Side-chain substitutions in a minibinder for the S1-like domain of EIF1AD

The starting design is a helical minibinder of 94 residues, modelled against the S1-like domain of the probable RNA-binding protein EIF1AD from Danio rerio.

Target sequence: TKRKHVVKEVLEDYVTPTEDQQIMRVLGSNGNNLHEAVTGSGERFLLSMPTKFRKNIWIKRGDFVIVDPIKEGGKVKGEISFILY

Starting design: HKLRIRLKILFIVQTLVTRAERILAKKDTKDMRKVLRQLLLLRKKVIATGDFRKIRKRYRRAYRVAFKSGILKKSKKLSEYFGFVRELIDEGLQ

A model of the two together, with the target as the first chain:
Amino acid sequence: TKRKHVVKEVLEDYVTPTEDQQIMRVLGSNGNNLHEAVTGSGERFLLSMPTKFRKNIWIKRGDFVIVDPIKEGGKVKGEISFILY
Amino acid sequence: HKLRIRLKILFIVQTLVTRAERILAKKDTKDMRKVLRQLLLLRKKVIATGDFRKIRKRYRRAYRVAFKSGILKKSKKLSEYFGFVRELIDEGLQ
């Protein structure tokens, strides 16, 4: 019963990725608030962690994140938008 | 640990359902209706049970239908998210 309530709650609070966003799986930390993650096809991305997450959120290898793409520039190709616990 | 895996599966399956619904709203095809039906059955199974063998069986049916429809070649994200679900099911069976 308790497990079923928790499972239903996921659907009630579901946050859906937009068309431009995607889900990736975290591989590890790279320091400087950067994390490496992989897509379901095996592509590796370096992601930034927004300031709003840095103080209270710990992500680890195996966690899933929703990623906003970064169009411009360097080695950081996305920003973490949502963390799936 | 097993509950966390199951919750992750549910999130990604719901993402698959939402994307399938979006595709159908843009272009309604019989193949995509079949894919959505299988994804809804998979979601129902994940909600109903923590038995990863039963979830795997339902996943395999959904994957076969999606594969035969050709949609996995047309949508990289659908293909990738099916892959994540498989990885999670495998983790739940260890």
């Amino acid at each position: 019963t308790k497990r079923k309530h928790v499972v239903k709650e996921v659907l009630e609070d579901y946050v859906t990725p937009t068309e431009d966003q995607q889900i990736m799986r975290v591989l590890g930390s790279n320091g400087n608030n950067l994390h490496e993650a992989v897509t379901g096809s095996g592509e590796r991305f370096l992601l930034s962690m927004p300031t709003k997450f840095r103080k209270n959120i710990w992500i680890k290898r195996g966690d899933f994140v929703i990623v906003d793409p970064i169009k411009e520039g360097g080695k950081v190709k996305g920003e973490i938008s949502f963390i799936l616990y | 640990h097993k509950l966390r895996i199951r919750l992750k599966i549910l999130f990604i399956v719901q993402t698959l359902v939402t994307r399938a619904e979006r595709i159908l709203a843009k272009k309604d095809t019989k193949d995509m209706r079949k894919v959505l039906r299988q994804l809804l059955l998979l979601r129902k199974k994940v909600i109903a049970t923590g038995d990863f063998r039963k979830i795997r069986k339902r996943y395999r049916r959904a994957y076969r239908v999606a594969f035969k429809s050709g949609i996995l070649k047309k949508s990289k994200k659908l293909s990738e998210y099916f892959g994540f679900v498989r990885e999670l099911i495998d983790e739940g069976l260890q």

Binder helix 1 lies across a largely hydrophobic surface that includes target V7, V10, Y14, I23, F64 and L84, while helix 2 reaches target L11. On helix 4, binder Y81 and F84 rest against the strand carrying target I23, with salt bridges to target R25 and E43 on either side. All structures and outcomes described here are computed, and none has been confirmed by experiment. Each step makes substitutions in the incumbent, the best binder design up to that point.

In the first step, Q14M/E80Q/Y81V is predicted to weaken binding greatly. The variant cannot be placed reliably on the target, so its contacts are unknown. In the starting design, which is retained, binder Q14 lies against target L11 and Y14, binder E80 hydrogen-bonds to target T39 and S41, and binder Y81 bonds to the backbone of target I23. Valine lacks the reach and hydroxyl of tyrosine, but its share of the loss is not isolated.

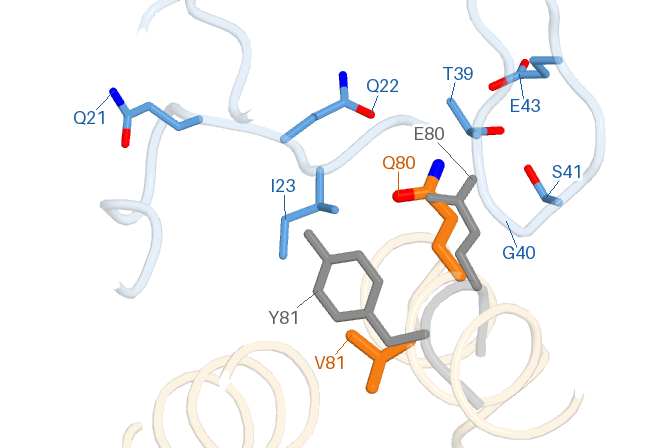
The E80Q/Y81V sites, with old side chains in gray, new ones in orange, and target residues including I23, T39 and S41 in blue. Throughout, dashed lines are the polar contacts of just the one model drawn; a bond that most other predictions lack is treated as absent in the text.

With K8I/F11Q/T15A in place, the incumbent is expected to be outperformed, and this variant replaces it. Isoleucine at position 8 keeps contact with target F64 and removes a positive charge near target R25, which plausibly relieves repulsion. Glutamine at 11 gives up packing against target I23, I66 and F82 but hydrogen-bonds to the backbone of target Y85. Alanine at 15 still touches target P17, though the bonds to target Y14 disappear. The gain belongs to the set as a whole.

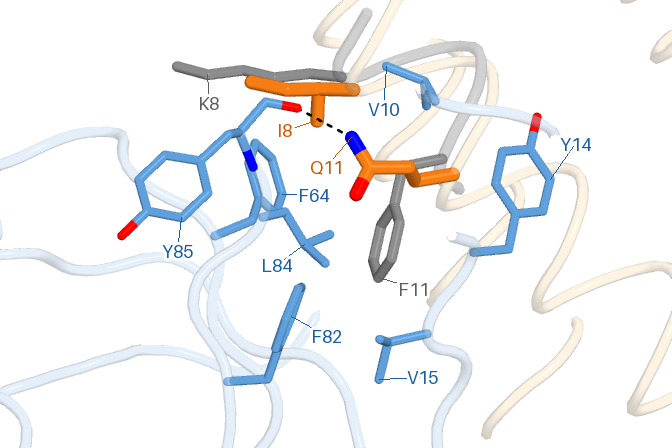
K8I and F11Q, shown with target Y14, F64, L84 and Y85.

The L7I/Q14T/R22T variant shows essentially unchanged predicted binding and is set aside. Isoleucine at 7 extends its packing to target V6 and Y85, whereas threonine at 14 loses target T16 and threonine at 22 loses the bond to the backbone of target P17. These changes may cancel, or each may matter little.

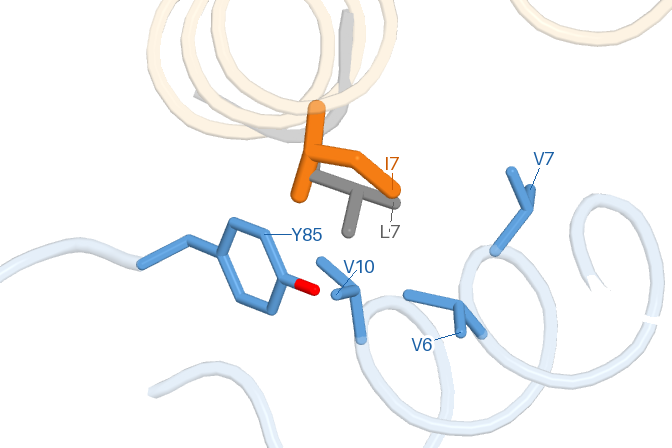
L7I beside target V6, V7, V10 and Y85.

For modelled binding, R6W/I8V is inconsequential, and the incumbent stays. Binder R6 only grazes target V7, while tryptophan lies against both target R3 and V7. Valine at 8 preserves the contact with target F64, suggesting that a smaller branched side chain can serve there. Elsewhere, binder R4 gains packing with target Y85 but loses its salt bridge to target D63.

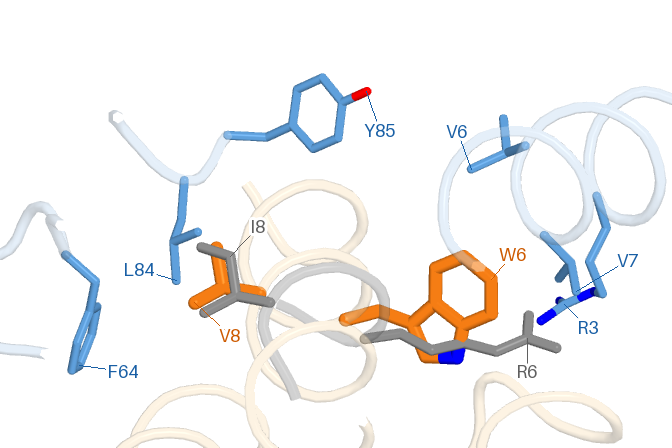
R6W/I8V with target R3, V7 and F64.

In the computational screen, F84L is predicted to weaken binding and is not kept. The binder's phenylalanine spans target I23, M24, R25, T39, G40 and F64, of which leucine reaches only I23, G40 and F64. Because the substitution is made alone, the loss can be assigned to this position, where a flat ring appears to cover the target's strands better than a smaller aliphatic group.

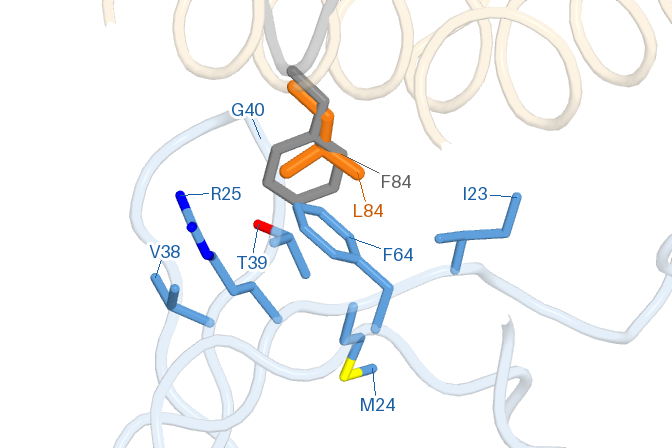
Binder F84L among target I23, M24, R25, T39, G40 and F64.

Set against Q11M/L24K/K45I, the incumbent remains the better predicted binder. Methionine at 11 retains glutamine's packing partners and makes a backbone hydrogen bond to target Y14, but the bond to the backbone of target Y85 is lost. That loss is a plausible cause. Binder positions 24 and 45 make no lasting target contact before or after, although an effect through the binder's own fold cannot be excluded.

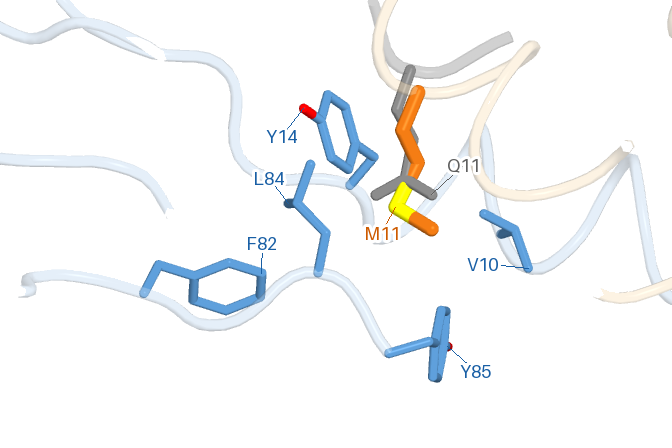
Q11M with target V10, Y14, L84 and Y85.

The L3E variant shows about the same computed binding as the incumbent, which is retained. Leucine at 3 lies against target R3 and V6, whereas glutamate finds no stable partner, even with that arginine available. Packing at this end of helix 1 therefore seems to contribute little.

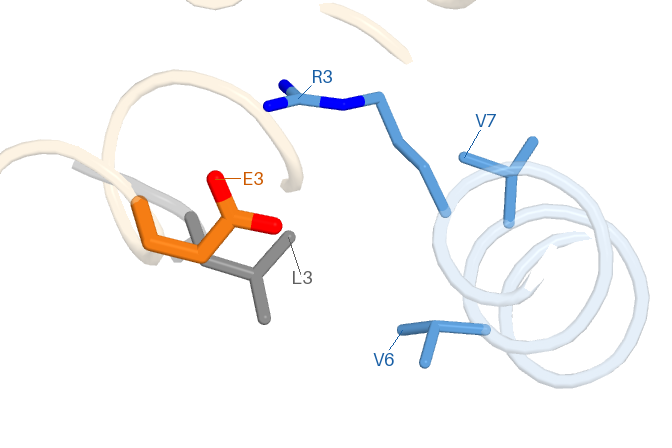
L3E and target R3, V6 and V7.

For predicted binding, T18A/G83N is slightly beneficial, and both substitutions are carried forward. Binder position 18 only brushes target T16 as either threonine or alanine. Glycine at 83 has no regular contact, but asparagine rests against target G40 and hydrogen-bonds to its backbone. An amide suits the accessible backbone of a glycine-containing loop, making this the likelier source of the gain, though it is not tested alone.

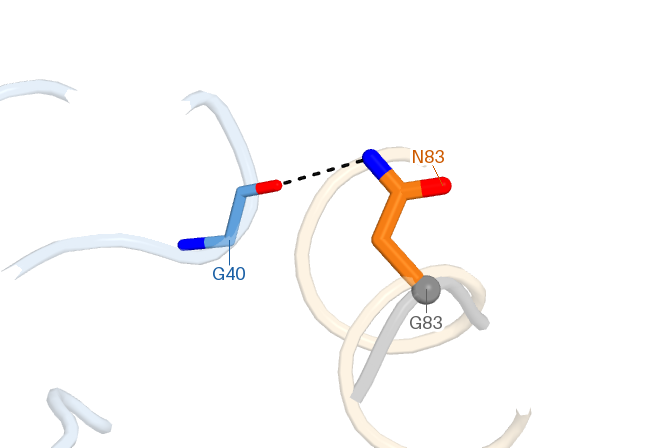
G83N next to target G40.

In the next step, A15W/R19L/K76Y is predicted to weaken binding severely and is discarded. Alanine at 15 touches only target P17, while tryptophan also meets target Y14, T16, I23 and L84 and bonds to the backbone of target V15. Meanwhile, binder R22 and Y81 lose their bonds to the target backbone, so the bulky ring may displace its neighbours. Tyrosine at 76 trades a salt bridge with target E43 for a bond to target S41, and leucine at 19 loses a marginal contact with target E19. Any of these changes could contribute.

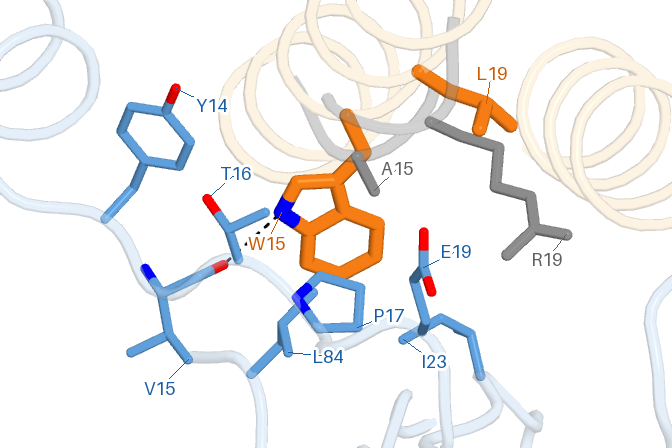
A15W/R19L with target Y14, P17, E19 and I23.

If Q14W/R22S/F84W is introduced, the incumbent is expected to remain by far the better binder. Tryptophan at 14 adds packing with target L11, and serine at 22 bonds to target E19 in place of the P17 backbone. Tryptophan at 84 gains target V38 but leaves I23 and M24, and binder E87 loses its salt bridge to target R25. Together with the leucine result, this suggests a site sized for phenylalanine, although the accompanying substitutions may share the cost.

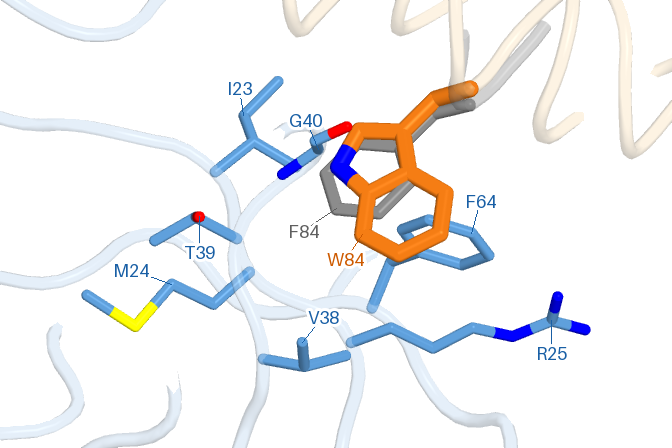
Binder F84W with target I23, M24, R25, V38 and F64.

The E80F variant shows poorer predicted binding and is dropped. Phenylalanine lies along target T39, G40 and S41 but cannot reproduce glutamate's hydrogen bonds to T39 and S41. The salt bridge between binder K76 and target E43 also disappears. This hydroxyl-bearing patch appears to prefer a hydrogen-bond acceptor to additional hydrophobic surface.

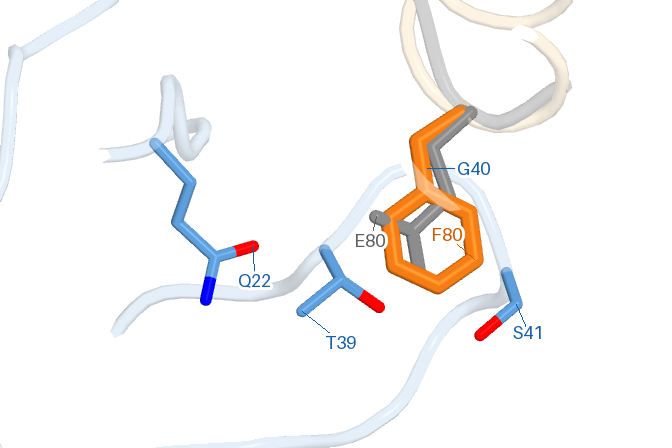
E80F beside target T39, G40 and S41.

For computed binding, R6W alone makes no appreciable difference and is not adopted. Tryptophan settles against target R3 and V7, which arginine only skims, while binder L7, L10 and Q14 each lose some packing. As in the earlier pairing with I8V, the ring seems to redistribute contacts without a net benefit.

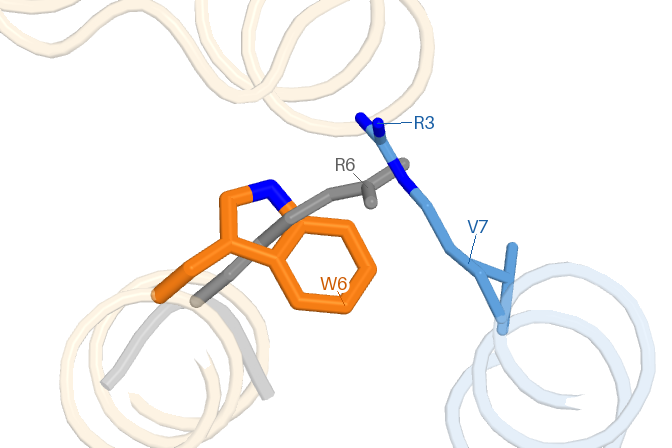
R6W with target R3 and V7.

In the screen, I12N is predicted to weaken binding, so isoleucine stays. Binder I12 sits against target F64, whereas asparagine makes only glancing contact with target Y14, I23 and F64. Binder I8 and Q11 also lose their respective packing and hydrogen bond with target Y85. A polar amide is probably a poor match for this hydrophobic surface.

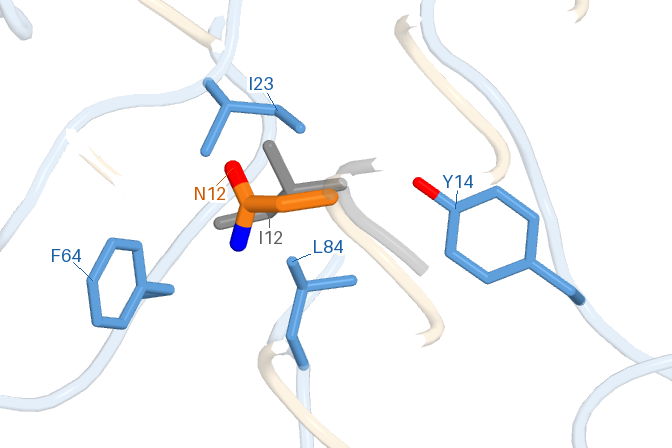
I12N among target Y14, I23, F64 and L84.

Compared with Q11V/E80L/Y81L, the incumbent is expected to be much the better binder and is kept. Each new side chain still touches the target, but position 11 loses its bond to the backbone of target Y85, position 80 its bonds to target T39 and S41, and position 81 its bond to the backbone of target I23. The individual costs cannot be separated, yet the result agrees with earlier losses on replacing these polar groups.

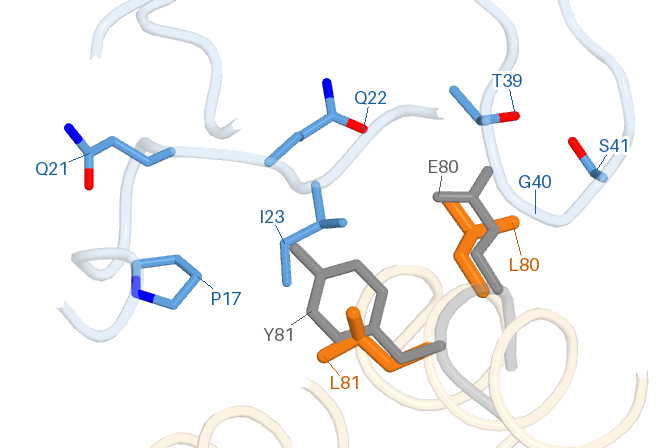
E80L/Y81L with target P17, I23, T39 and S41.

The L7K variant shows slightly better predicted binding and becomes the incumbent. Leucine at 7 lies against target V7 and V10, whereas lysine only just reaches target Y85. Binder L10 shifts from target L11 to Y14, and binder R43 takes up contact with target L11. These contacts do not clearly explain the small gain.

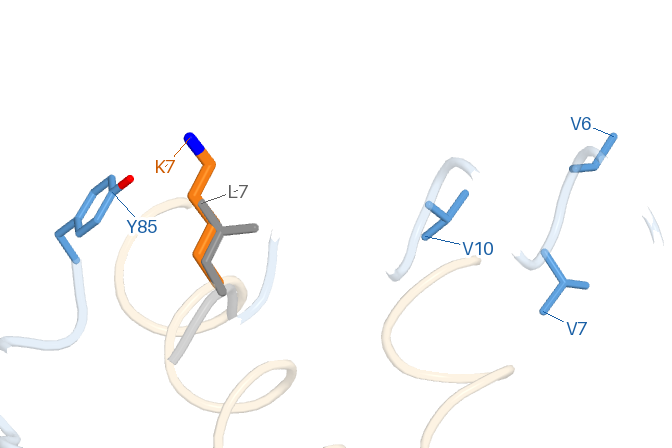
L7K with target V6, V7, V10 and Y85.

The best design of the series therefore carries L7K/K8I/F11Q/T15A/T18A/G83N. It is predicted to bind far better than the starting design, and its interface is modelled with confidence.

Final design: HKLRIRKIILQIVQALVARAERILAKKDTKDMRKVLRQLLLLRKKVIATGDFRKIRKRYRRAYRVAFKSGILKKSKKLSEYFNFVRELIDEGLQ

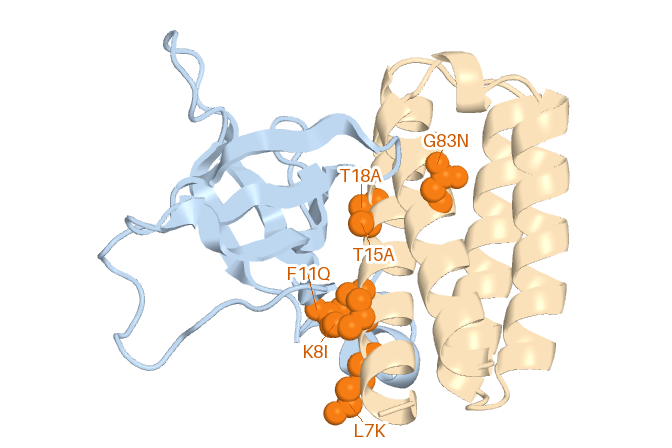
The final complex, with the target in pale blue, the binder in pale orange, and side chains that differ from the start as orange spheres.

Taken together, the predictions favor a hydrophobic centre bordered by hydrogen bonds, many of them to the target backbone. At the centre, binder position 84 is best served by phenylalanine over target I23 and F64, and position 12 by a hydrophobic residue such as isoleucine. Position 8 appears to suit a branched aliphatic side chain. At the border, glutamate is favored at 80 for target T39 and S41. On evidence from combined substitutions, so are tyrosine at 81, glutamine at 11 and, more weakly, asparagine at 83, each bonding to the backbone, along with a small residue at 15. The best design also retains salt bridges from binder K76 to target E43 and from binder E87 and E91 to target R25, although none is tested in isolation.

The predictions disfavor exchanging the hydrogen-bonding side chains at binder positions 11, 80 and 81 for hydrophobic ones, making position 12 polar, shrinking the side chain at 84 and, less certainly, placing tryptophan at 15 or 84. Binder positions 3, 6 and 7 tolerate the changes tried, and extra hydrophobic contact there brings no predicted advantage.